The starting design is a nanobody modelled against the ferric uptake regulation protein from Pseudomonadota, resting mostly on the target's loops and partly on a helix. Every binding effect described here is predicted from computed structures, and neither the structures nor the effects are measured.

Target sequence: MYDGDYALRQEDLVRLLESRGVTPTEQRLEVGKVVLRQPQHLSADEILAEVNREQARVSKATVYNTLKLFVERGLVREINVDPTRMIYDSTTRPHHHFYNSDSGRLYDIEPGAVEISAMPRLPDGTVEDGVEVIIRIRNRP

Starting nanobody: QLQLVESGGGLVQAGGSMRLSCAASRNIELILMGWHRQAPGKQRELVAKILLSSTYYADSVKGRFTISRDNTKNTVYLQMNSLKVEDTAVYYCAALEIYLFRKYWGQGTQVTVSS

Predicted structure:
Amino acid sequence: MYDGDYALRQEDLVRLLESRGVTPTEQRLEVGKVVLRQPQHLSADEILAEVNREQARVSKATVYNTLKLFVERGLVREINVDPTRMIYDSTTRPHHHFYNSDSGRLYDIEPGAVEISAMPRLPDGTVEDGVEVIIRIRNRP
Amino acid sequence: QLQLVESGGGLVQAGGSMRLSCAASRNIELILMGWHRQAPGKQRELVAKILLSSTYYADSVKGRFTISRDNTKNTVYLQMNSLKVEDTAVYYCAALEIYLFRKYWGQGTQVTVSS
């Protein structure tokens, strides 16, 4: 969790984008300030709303293109748990989630809280590229 | 997990210099590393932080302290020059692992500046 002492300043964000081969344009920095400010799971529409909360700064097309670039360059992960909206996860190391179908929210599962006791044999000519568990939950009635 | 071990603290005369080291248990290249200090009866305060080539210093130490890193040794340094009695504190290494958003602390090393 970021706090005031470890909040990313604009210079930090510039260097982070550059380290991933992303030219730090003003509009990309505005998107980065929203999506990378803390561990969170946001849809593209939520990011668009937050970037433009006080004034219109970034077009919808630019937000979506920037998020696509951020995914391509490993700054965020795209989480496909809901076919009606894509969730962008600022935590990019593979890990497990709860998905609440009532709220539409993703939650990180603590490292080590899920243990997979048996894995199937991989298809010939392949290697494992990660394991992601989604535990789908809903609110109690 | 990420473990941080500080070293290099001790007693030094005012006007002197000292270098603190913080050895990390794994790669720190994309980790926001920092030094905090806590004097007796005071709140812990940020002294300096570094991410890649981006650095920050508290006003009280600017021009006197330098934070640096050696990624091949997974180590962050705090070079403290022109030390003052008010720099006396326990110094803590801290890390924020950006892509996991997890914060880690060392156990601290005492720095005592005598007049």

Numbering runs sequentially along each chain rather than by an antibody scheme. The binder's L32 in CDR1, H36 in the framework, and A94, L96 and K103 in CDR3 gather around target Y6. CDR2 hydrogen bonds to target R9, D12 and R15, while binder residues 99 to 101 reach a patch that includes target Y2, P39, T92 and R93. Each candidate makes one or more swaps in the parent sequence, the best design so far, and is compared with it.

## Arginine at 54

What comes of S to R at position 54, in CDR2? The candidate is predicted to bind worse, so serine stays. S54 hydrogen bonds to target R9 and D12 and sits against E11 and D12. The arginine variant has no reliable pose, but a long, positive side chain plausibly crowds this spot and repels target R9.

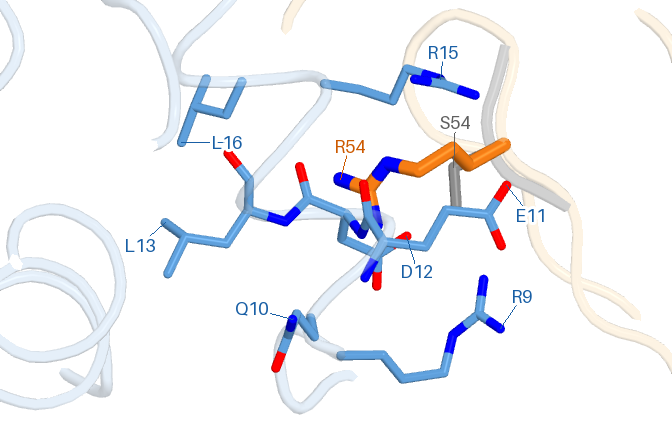
S to R at position 54, overlaid on the parent's pose near target R9, E11 and D12, with the old side chain gray, the new one orange and target residues blue. Each close-up shows one of several predicted models, with close polar atoms joined by dashes; the text goes by what most predictions agree on, which may be fewer bonds.

## Isoleucine at 32

Does L to I at position 32, in CDR1, make a difference? Predicted affinity rises, and I32 joins the parent sequence. Both isomers touch target Y6. Elsewhere, binder H36 loses a hydrogen bond to target D5, and binder A94 loses touch with Y6. Isoleucine branches closer to the backbone and may fit more snugly, but the contacts do not explain the gain.

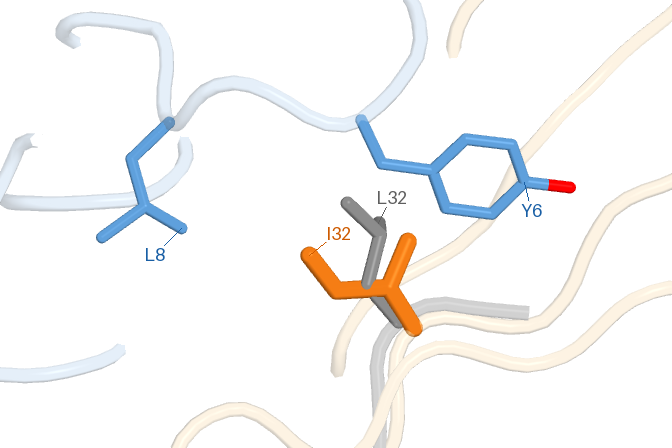
L to I at position 32, beside target Y6 and L8.

## Glutamine at 97, glutamate at 99

How does CDR3 take E to Q at position 97 with Y to E at position 99? The pair is predicted to be neutral and is not kept. Glutamine gives up E97's salt bridge to target R93 and finds no lasting partner. At 99, a hydrogen bond to target R20 and packing against T92 give way to a backbone hydrogen bond with T92. The two effects could each be small, or they could cancel.

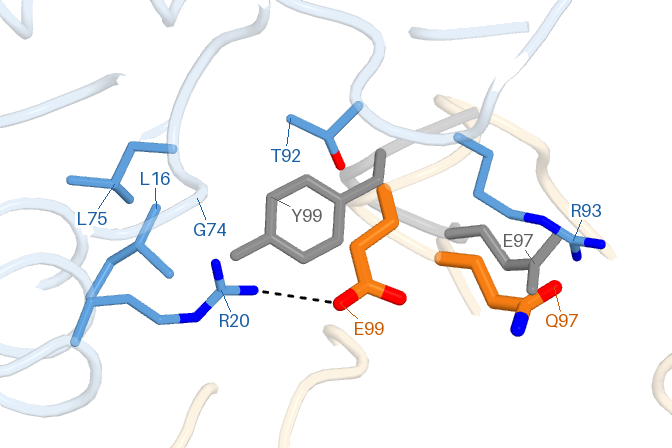
E to Q at position 97 and Y to E at position 99, with target R20, T92 and R93.

## Phenylalanine at 97

What about E to F at position 97? This candidate scores far below the parent sequence and is dropped. It cannot be placed on the target with confidence, and phenylalanine cannot form the salt bridge to target R93. Since the previous pair loses that bridge at no net cost, the bulky, nonpolar ring is the likelier problem.

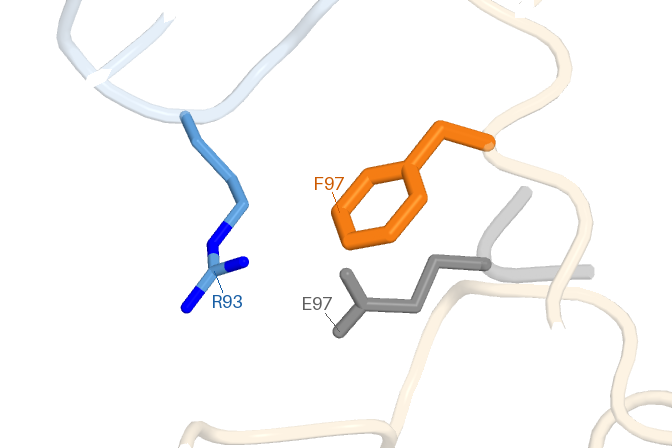
E to F at position 97, near target R93.

## Glutamate at 103

What follows from K to E at position 103, in CDR3? Predicted affinity falls sharply, and lysine remains. K103 forms a salt bridge with target D3 and lies against D3 and Y6. No dependable pose emerges for the variant, but reversing the charge presumably turns attraction to D3 into repulsion.

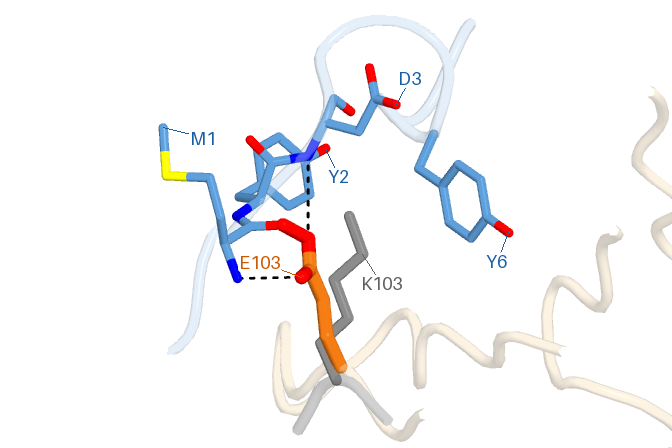
K to E at position 103, with target Y2, D3 and Y6.

## Phenylalanine at 99

How does Y to F at position 99 fare? It is predicted to be beneficial and is carried forward. Removing the hydroxyl ends the hydrogen bond to target R20, but the ring keeps its contact with T92 and now meets L75, while the backbone hydrogen bonds to that of T92. This suggests that nonpolar packing is worth more here than the bond to arginine.

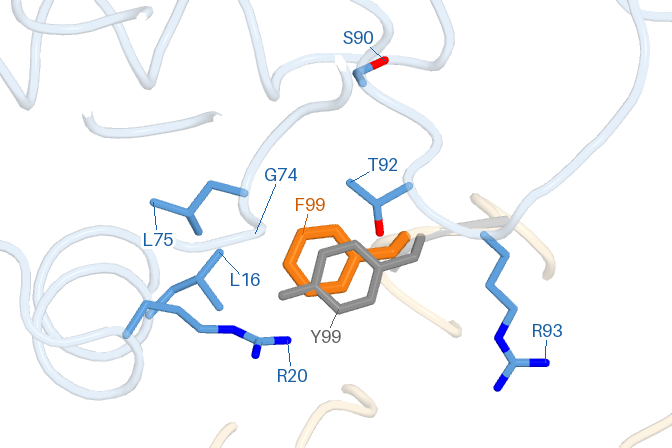
Y to F at position 99, among target R20, L75 and T92.

## Phenylalanine at 32, leucine at 54

What happens when I to F at position 32 accompanies S to L at position 54? The pair is predicted to be harmful, and neither swap stays. F32 reaches beyond target Y6 to L8 and D12. L54 touches target E11 and R15 but cannot make serine's hydrogen bonds to R9 and D12, and binder T55 also loses its backbone bond to R9. The lost polar bonds may outweigh the added packing, though neither swap can be blamed alone.

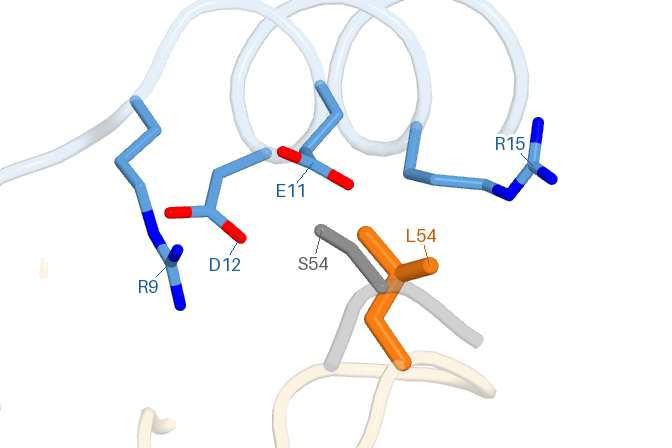
S to L at position 54, with target R9, E11, D12 and R15.

## Threonine at 99

Where does T in place of F, the swap F to T at position 99, land? It scores below the parent sequence, which keeps F99. Threonine preserves both the backbone hydrogen bond and the packing with target T92, but no longer reaches L75. That fits the idea that this site rewards a large nonpolar side chain.

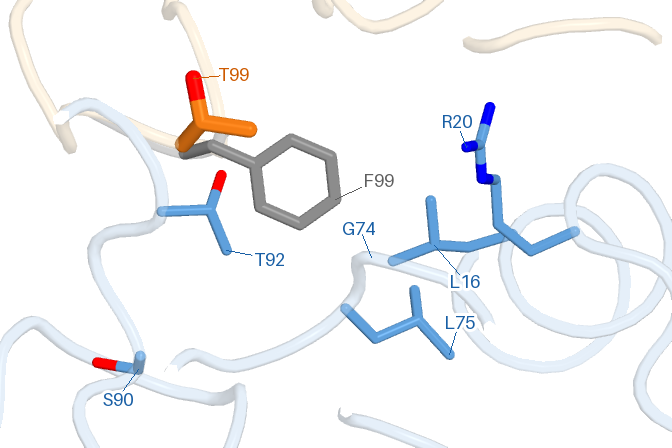
F to T at position 99, near target L16, L75 and T92.

## Aspartate at 100, tryptophan at 101

What do L to D at position 100 and F to W at position 101 do together in CDR3? The candidate is predicted to bind better, and both swaps enter the parent sequence. D100 still lies against target R93 and adds a salt bridge to it, as binder E97 loses its own. W101 retains phenylalanine's contacts with target Y2, Q38, P39 and S90, extends to L36, R37 and T91, and hydrogen bonds to the S90 backbone. Tryptophan offers a broader ring and an NH donor, and aspartate a complementary charge, so either or both could supply the gain.

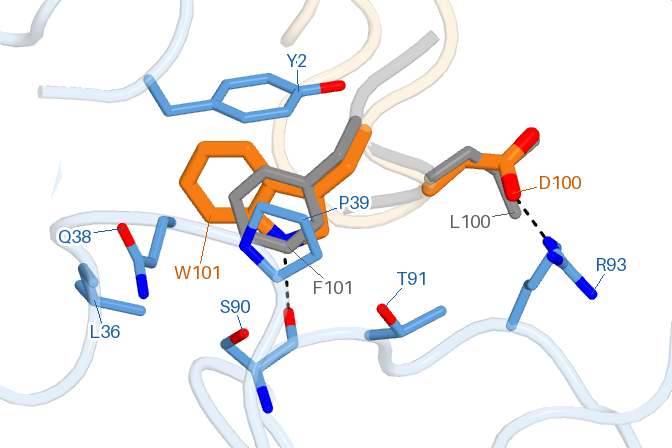
L to D at position 100 and F to W at position 101, with target Y2, L36, P39, S90 and R93.

## Lysine at 56

How does CDR2 respond to Y to K at position 56? Predicted affinity falls, so tyrosine stays. Either side chain rests against target R9, but lysine brings a positive charge close to another, a likely penalty. Nearby, binder S54 also stops packing against target D12.

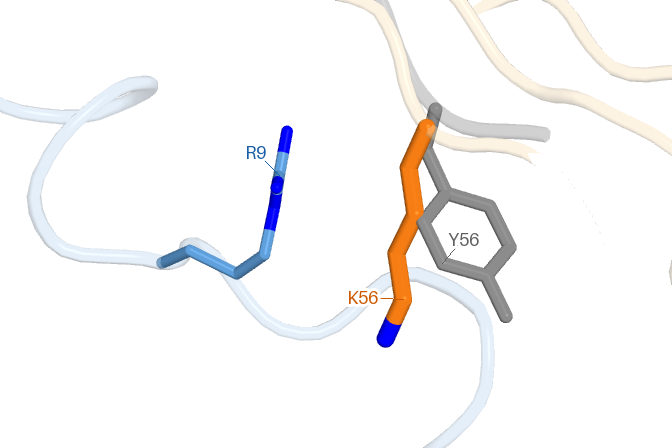
Y to K at position 56, beside target R9.

## Valine at 101

What is the effect of W to V at position 101? It is predicted to be strongly deleterious, and W101 is retained. Tryptophan spans target Y2, L36 to P39, S90 and T91, whereas the valine variant yields no trustworthy pose. Valine is probably too small to cover that surface, and its side chain cannot hydrogen bond to the S90 backbone.

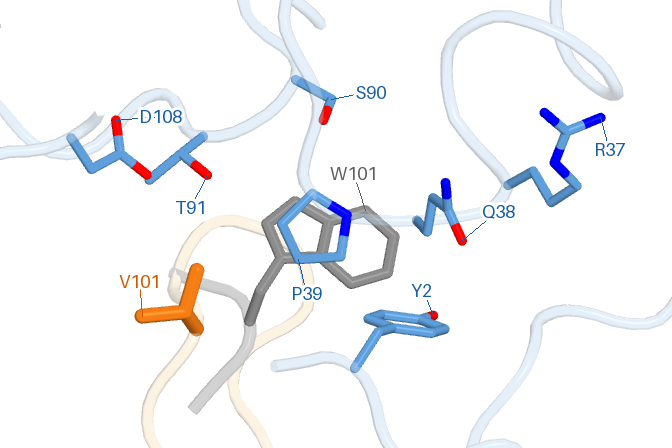
W to V at position 101, with target Y2, Q38, P39 and S90.

## Glutamate at 56

And Y to E at position 56? This candidate is predicted to bind worse and is set aside. Glutamate keeps the contact with target R9 and even forms a salt bridge with it. However, the interface shifts: binder L30, I32 and L52 gain contacts, while framework H36 loses its packing with target D5 and Y6, and framework L46 with D5. Those losses may cost more than the new bridge returns.

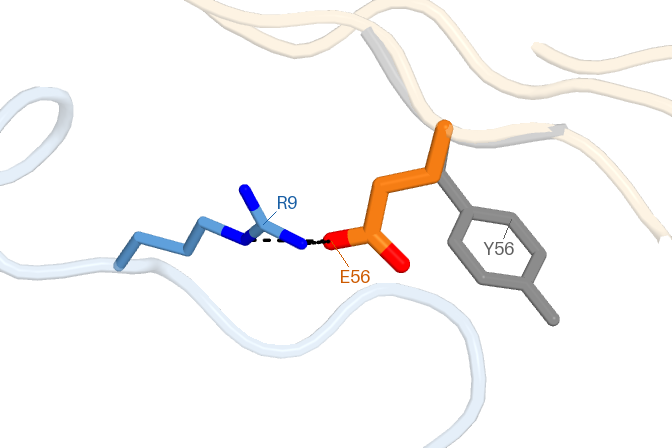
Y to E at position 56 near target R9, with the parent binder overlaid on the new pose.

## Arginine at 49

Does K to R at position 49, in CDR2, matter? The swap is predicted to be harmful, leaving K49 in place. Both residues hydrogen bond to the backbone of target D5 and A7, close to the like charge of R9. Arginine adds a salt bridge to target D12 and contact with Y6, but binder S54 loses its hydrogen bond to R9, and binder H36 and L52 lose some packing. The larger head group may unsettle its neighbours.

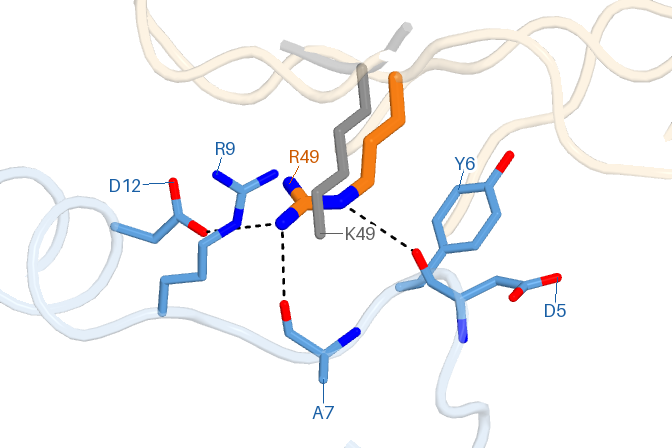
K to R at position 49, among target D5, Y6, A7, R9 and D12.

## Phenylalanine at 96

What does L to F at position 96, in CDR3, bring? It scores above the parent sequence and is adopted. Leucine touches only target Y6, while phenylalanine reaches both Y2 and Y6. Binder I98 also gains contact with target L8, although binder G34 loses a backbone hydrogen bond to Y6. Aromatic packing against the tyrosines is a reasonable explanation for the gain.

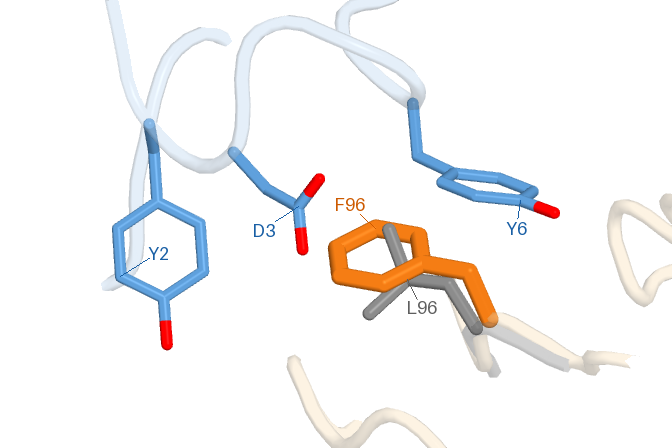
L to F at position 96, with target Y2, D3 and Y6.

## Threonine at 56, tyrosine at 96

How do Y to T at position 56 and F to Y at position 96 combine? Predicted affinity falls, and both are discarded. T56 hydrogen bonds to target R9, which Y56 only grazes in this parent sequence. Y96 still touches target Y6 but trades Y2 for D3. Losing that aromatic partner may hurt, though the two swaps' effects cannot be separated.

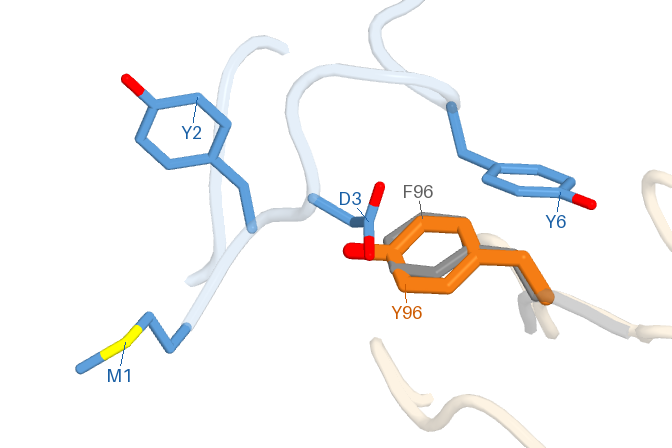
F to Y at position 96, near target Y2, D3 and Y6.

## Leucine at 99

How does F to L at position 99 compare? It is predicted to bind worse, so phenylalanine stays. Leucine holds on to target L75 and T92, including the backbone hydrogen bond, but misses L16, which F99 touches in this parent sequence. Being nonpolar seems insufficient without the ring's reach.

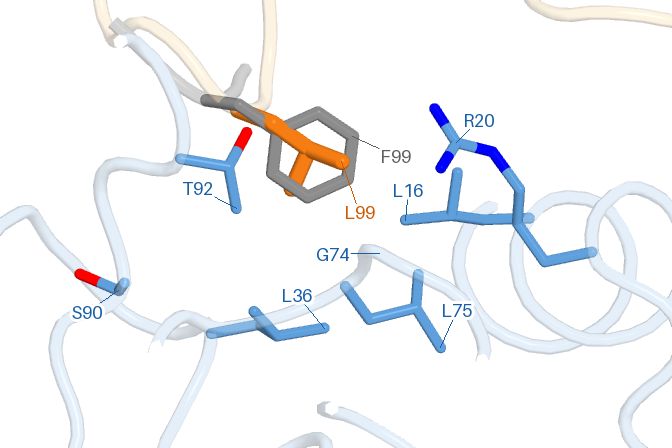
F to L at position 99, with target L16, L75 and T92.

## What this target wants

The best design overall carries L to I at position 32, L to F at position 96, Y to F at position 99, L to D at position 100 and F to W at position 101. It is predicted to bind far better than the start, with a confidently modelled interface.

Final nanobody: QLQLVESGGGLVQAGGSMRLSCAASRNIELIIMGWHRQAPGKQRELVAKILLSSTYYADSVKGRFTISRDNTKNTVYLQMNSLKVEDTAVYYCAAFEIFDWRKYWGQGTQVTVSS

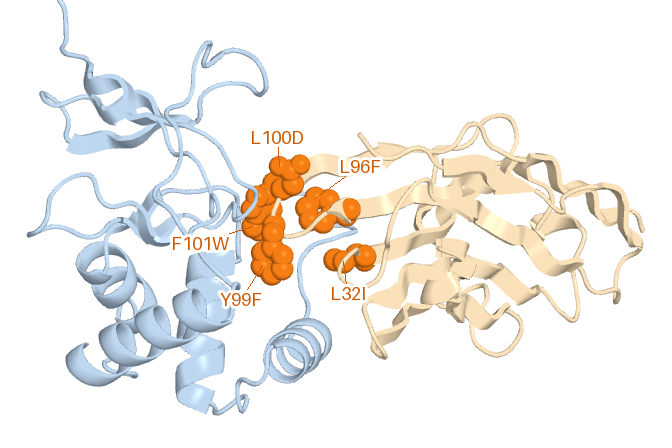
The final complex, with the target pale blue, the binder pale orange and the side chains that differ from the start as orange spheres.

The predictions favor an aromatic CDR3: F96 against target Y2 and Y6, F99 against target L16, L75 and T92, and W101 across the surface around target P39 and S90. They also favor matched charges, with binder K103 facing target D3 and binder D100 facing target R93, although D100 is introduced only alongside W101. Outside CDR3, they prefer isoleucine at 32 beside target Y6, lysine at 49, a small hydrogen-bonding serine at 54, and tyrosine at 56.

The changes they disfavor most are a negative charge at 103, valine at 101 and phenylalanine at 97, followed by others such as bulk at 54 and smaller side chains at 99. An extra salt bridge, as at 49 or 56, does not guarantee higher predicted affinity, so each new contact needs weighing against what the rest of the interface gives up.